The target was a DUF4142 domain-containing protein from Sphingomonas, possibly a single domain of it: MKAFLLGATLLAAMTSTAAIADTPTPKEFVGKAGASDTFEIDSAKLMATSKNHAISAFATQMITDHAKSTRLVQSAARADHVRLSKPSLTVGQRTDLTALKAVPNGKTRDDLYVKQQKAAHDDALALMQDYAANGTARHLKMTAGKIAPVVQKHQAMLSTM

The starting binder was a nanobody: QVQLVQSGGGLVQAGGSLRLSCAASVRNGRLILMGWYRQAPGKQRELVADILSFGSADYADSGKGRFTISRDNAKNTVYLQMNRLKPEDTAVYYCHAIYFGGSPNEAWGQGTQVTVSS

Here is the predicted structure of the unmutated complex.
Amino acid sequence: MKAFLLGATLLAAMTSTAAIADTPTPKEFVGKAGASDTFEIDSAKLMATSKNHAISAFATQMITDHAKSTRLVQSAARADHVRLSKPSLTVGQRTDLTALKAVPNGKTRDDLYVKQQKAAHDDALALMQDYAANGTARHLKMTAGKIAPVVQKHQAMLSTM
Amino acid sequence: QVQLVQSGGGLVQAGGSLRLSCAASVRNGRLILMGWYRQAPGKQRELVADILSFGSADYADSGKGRFTISRDNAKNTVYLQMNRLKPEDTAVYYCHAIYFGGSPNEAWGQGTQVTVSS
């Protein structure tokens, strides 16, 4: 009787050729981190008044945690002698924030916020983990390592929403 | 620019059903939210239901459990299935869209009458 092994069926068709980007320079990291925090704070200020308590509580936490993240990155940038400049949102971040402002307050705006937040935190985690592992500026690298677990905590909160 | 073309509506007996359709003609930009508002004589226009491009929907209390909004993204079309209609559902129904093409904007359909007789 022939026993058939099916244990190796997957190798996952790793498809996406997208997603793999080179580690940013210290200046690029500071810019991306600052833009990420600015996007999070501006979005959260809109959603702090949501009638859905889970949404408004999450938004309030995002204002606090991302303001702290910004201060940590700025302090590390100064220690690494990386010039600070005012963060500039990406086109995607501006589009997302504008869409959130345009949808009336209610369940569909709450749901749009959660969808945007899941995507933004996936990007932020990838940025922080990559820089913590591969970054060239010492204090920024250490700071990315400290921020990554906070982003993961936010992702856990979003998964229940 | 987005143009909204509505179809459906008409006269129906209480307890009956109607399905409204609204097709969006999109030249440039991205639809964010589509939905339906209604306005009864002497009343203000009110939300009936709306739906995001990824399928998340919301309903006003007046139609919850009786109305279903759905969306066909390939056709840029939104549908409102209205079941167990009541005379209180008599109104002009307007399709609404929020879209983004550089800046946010909105579009309204021309309106269609729904009349529910007792």

The site was a mostly helical stretch from target T95 to K115, with V103 and P104 in a loop. The nanobody, numbered sequentially rather than by an antibody scheme, met it through CDR1 (I32, L33), CDR2 (D50 to D58) and CDR3 (I98 to P104). Every structure and binding verdict here came from computation, not experiment.

The first step swapped A to T at position 57 and F to Y at position 100. A57 had hydrogen-bonded through its backbone to target K107, while F100 lay against target T95 and T98. The result was a predicted gain, and the pair entered the working design. T57 kept the backbone bond and Y100 touched only T95, so the contacts explained little, and neither swap could be credited alone.

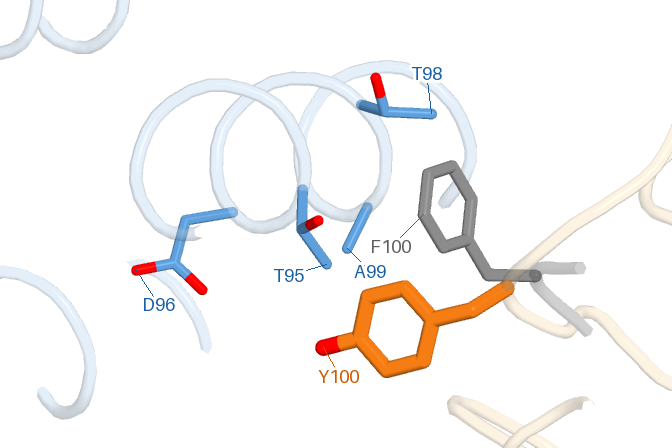
F to Y at position 100 beside target T95, D96, T98 and A99, with the old side chain gray, the new one orange and the target's residues blue. These views use one predicted model apiece and draw its polar contacts as dashes; a bond that most other predictions lack is treated as absent in the text.

Next came L to I at position 52 and T to D at position 57. L52 had rested on target T108 and L112, and T57 held the backbone bond to K107. Together they were predicted to destabilize the complex greatly. No reliable pose emerged; either altered branching at 52 or a new charge near target D111 could have been responsible.

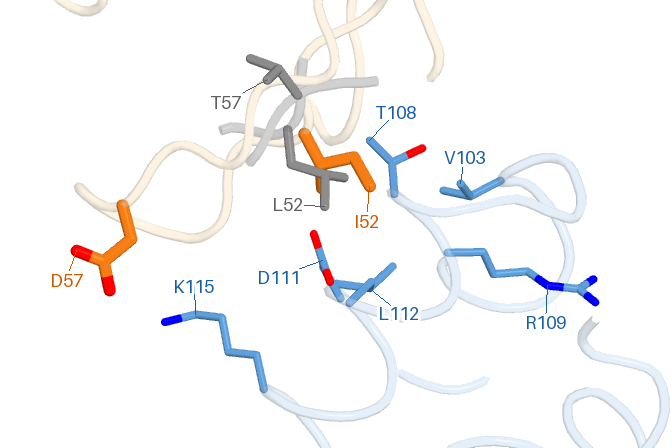
L to I at position 52 and T to D at position 57, overlaid on the earlier pose, with target V103, T108, R109, D111, L112 and K115.

The third step changed only L to V at position 52, the leucine against target T108 and L112. A large predicted loss followed, with the binder's placement uncertain. Valine, like isoleucine, branches next to the backbone, and probably could not fill the space as leucine did.

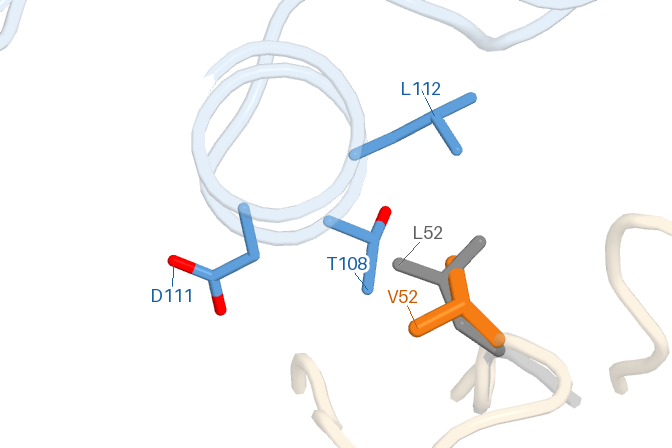
L to V at position 52, with target T108, D111 and L112.

In CDR3, the swap was P to V at position 104, where proline had no consistent target contact in the working design. This was predicted to stabilize the complex and was kept. V104 settled against target T98, perhaps helped by its branched hydrophobic side chain or a backbone freed from proline's ring.

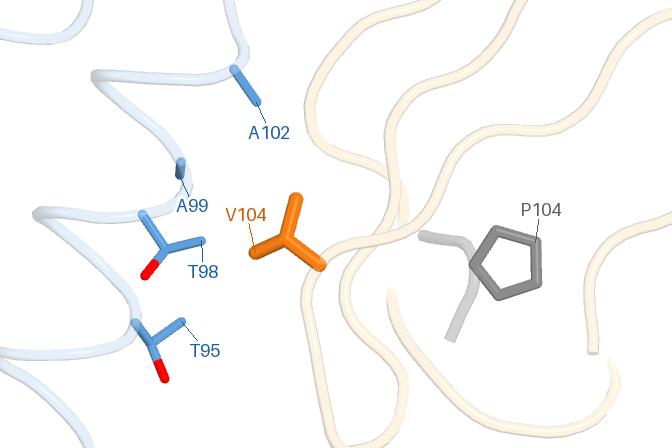
P to V at position 104, with the old binder overlaid on the new pose, near target T95, T98, A99 and A102.

Step five tried F to L at position 54, whose ring lay on target L112 and K115. The predicted loss was large, and no dependable pose remained. Leucine kept the hydrophobicity but lacked the flat face that likely covered L112 and the lysine's carbon chain.

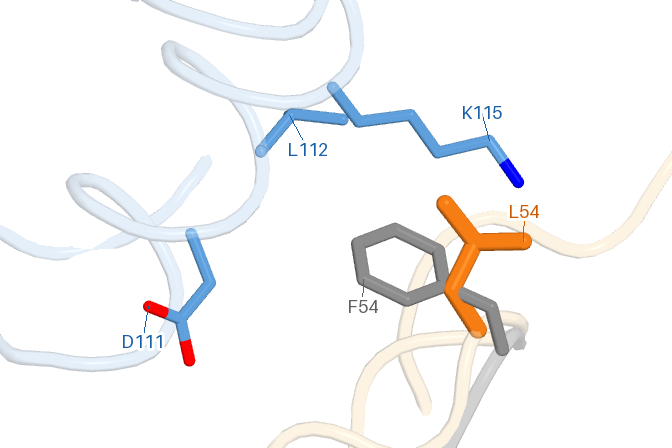
F to L at position 54, overlaid on the earlier pose, with target D111, L112 and K115.

The same contact with target L112 and K115 was then tested by F to I at position 54. This was predicted to destabilize the complex severely, leaving its arrangement unresolved. A differently branched aliphatic group apparently could not replace the ring either.

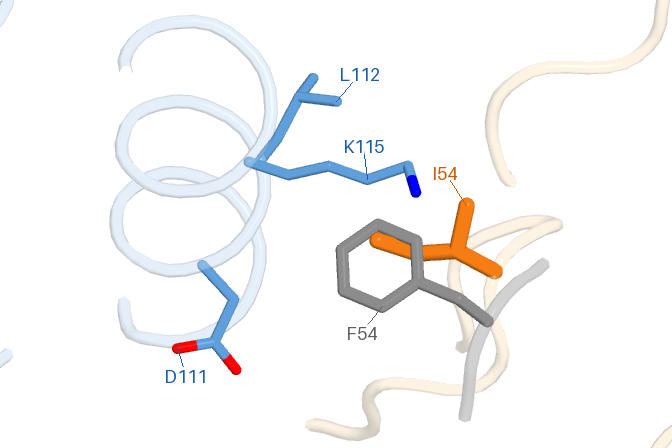
F to I at position 54, with target D111, L112 and K115.

Then came F to D at position 54, offering a negative charge where the ring met target L112 and K115. It brought a large predicted loss and no trustworthy pose. Aspartate might in principle pair with lysine, but the missing ring, common to all these replacements, was the simpler explanation.

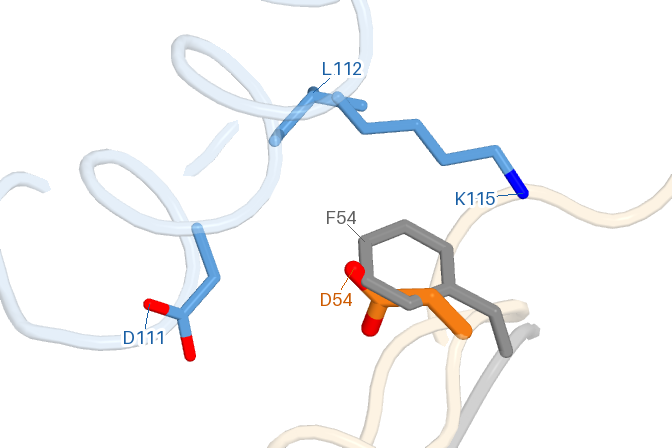
F to D at position 54, overlaid on the earlier pose, with target D111, L112 and K115.

Step eight combined L to I at position 33, D to T at position 50, Y to E at position 100 and V to T at position 104. L33 had touched target V103 and T108, D50 hydrogen-bonded to T108, Y100 touched T95, and V104 touched T98. The set was predicted to destabilize the complex heavily. The binder could not be placed with confidence, and blame could not be divided among the swaps.

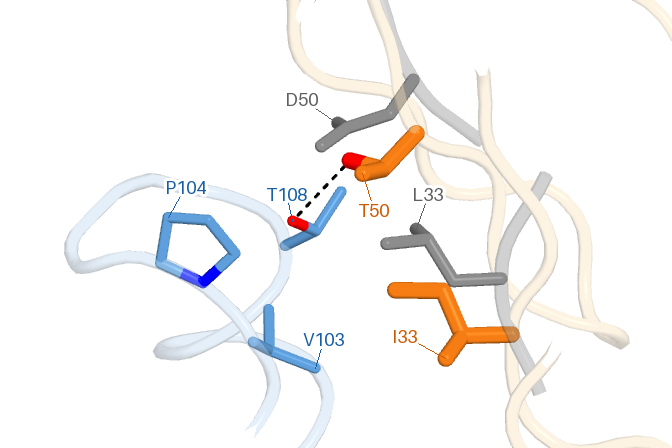
L to I at position 33 and D to T at position 50, with target V103, P104 and T108.

The following swap was D to N at position 58, where aspartate lay against target K107 and hydrogen-bonded to its backbone. A predicted gain put it into the working design. N58 stayed against K107 but bonded to T108 instead, while binder L33 picked up target P104 and L52 picked up D111. A neutral amide, able to donate and accept hydrogen bonds, may have suited this spot better than a charge.

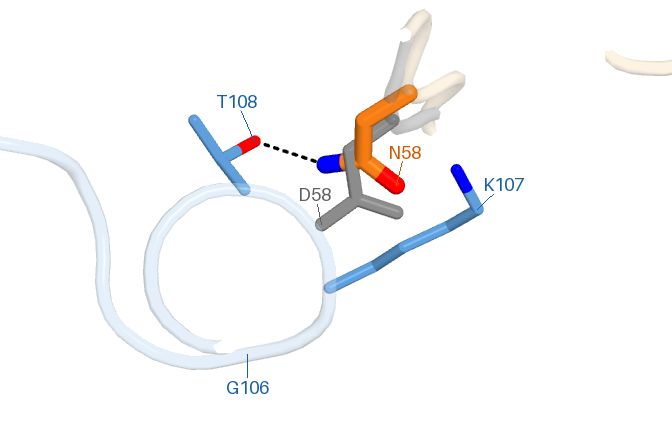
D to N at position 58, with target G106, K107 and T108.

Step ten made I to V at position 98, which had contacted target A102 and V103. The outcome was a predicted loss. Valine still reached A102 but not V103, suggesting that isoleucine's extra carbon supplied useful hydrophobic contact.

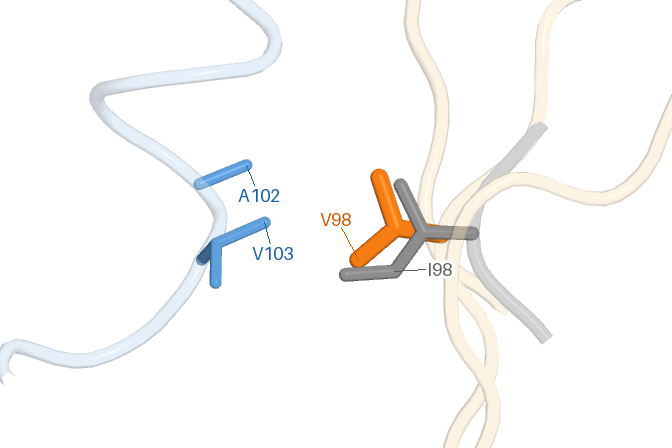
I to V at position 98, with target A102 and V103.

I to V at position 98 was then paired with E to Q at position 106. The isoleucine touched target A102 and V103; the glutamate had no regular partner. This too was predicted to destabilize the complex. V98 again missed V103, and Q106 only grazed A102. Binder F54 gained contact with D111, but L33 left target P104, T57 lost its bond to K107, and N58 leaned on T108 without bonding. The glutamine evidently did not make up for the shorter side chain.

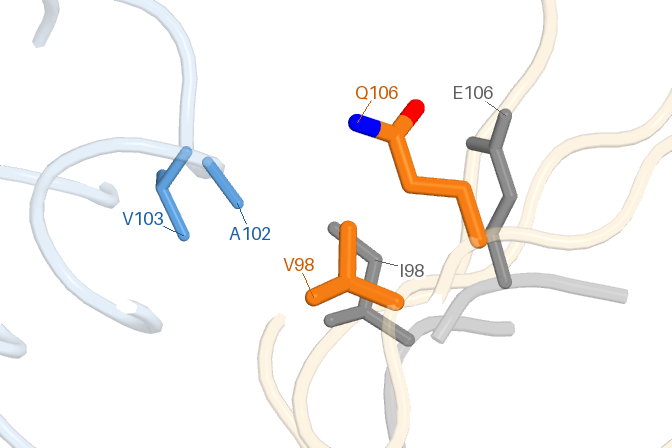
I to V at position 98 and E to Q at position 106, with target A102 and V103.

Step twelve swapped I to L at position 32, G to A at position 101, G to T at position 102 and S to G at position 103. I32 had only brushed target A99, V103 and L112, and the others had no lasting target contact. The group gave a predicted gain and was carried forward. L32 sat against L112 and Y100 reached A99, although L33 let go of target P104 and L52 of L112. Positions 101 to 103 still made no stable contact. Better packing at 32 or a reshaped CDR3 could have helped, but neither was isolated.

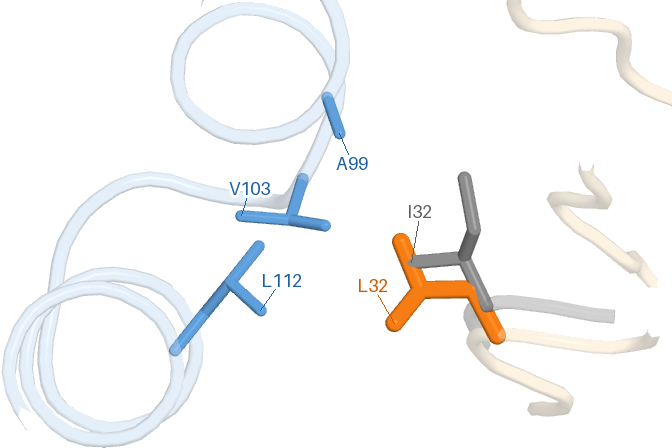
I to L at position 32, with target A99, V103 and L112.

Next was L to Q at position 52, where leucine now rested on target T108. The predicted loss was large, with no credible pose. Since nonpolar valine had also fared badly, the position probably needed leucine's shape as well as its hydrophobicity.

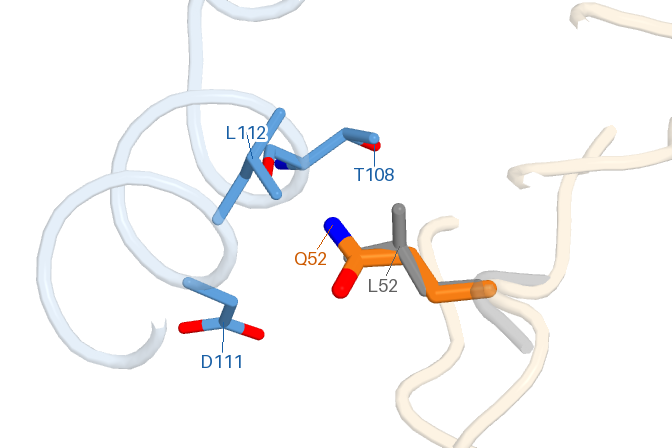
L to Q at position 52, overlaid on the earlier pose, with target T108, D111 and L112.

Another step swapped S to Q at position 56, whose serine hydrogen-bonded to target K107 and D111 and sat against the latter. It was predicted to destabilize the complex sharply. No firm pose was found, perhaps because glutamine was too long for those close bonds.

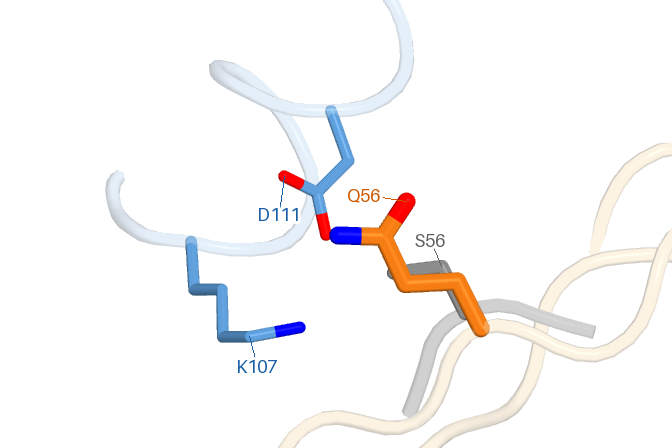
S to Q at position 56, overlaid on the earlier pose, with target K107 and D111.

Step fifteen introduced L to W at position 33 and I to Y at position 98. L33 had contacted target V103 and T108, and I98 target A102 and V103. A large predicted loss resulted, and the binder's position was unclear. The bulky rings may have crowded V103, though either alone could have been at fault.

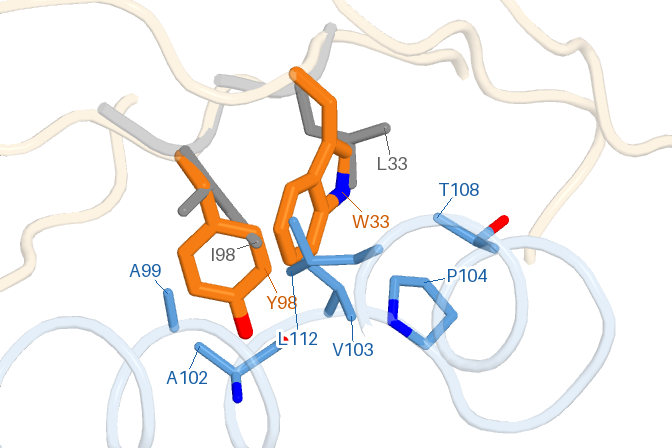
L to W at position 33 and I to Y at position 98, overlaid on the earlier pose, with target A99, A102, V103, P104, T108 and L112.

The best design was therefore the one from step twelve, a large predicted gain over the start, with a confidently modelled interface: QVQLVQSGGGLVQAGGSLRLSCAASVRNGRLLLMGWYRQAPGKQRELVADILSFGSTNYADSGKGRFTISRDNAKNTVYLQMNRLKPEDTAVYYCHAIYYATGVNEAWGQGTQVTVSS

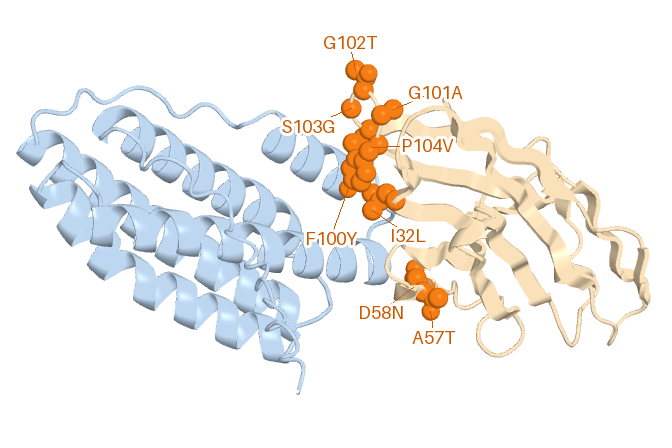
The whole final complex, target pale blue and binder pale orange, with side chains that differ from the start as orange spheres.

For this target, the predictions favored a closely fitted CDR2: leucine at 52 on target T108, an aromatic ring at 54 across L112 and K115, and a small serine at 56 bonding to K107 and D111. Binder D50 and N58 bonded to T108, with the amide preferred over aspartate at 58, and the backbone at 57 held K107.

Around that core they favored medium-sized hydrophobic residues: isoleucine at 98 against target A102 and V103, and valine at 104 against T98 and A99. Binder L32 on target L112, L33 on V103 and T108, framework L47 on P104, and Y100 on T95 and A99 completed the modelled interface, though none was tested alone. The predictions argued against replacing L52, removing the ring at 54, lengthening 56, shortening 98, or putting large aromatics at 33 and 98 together.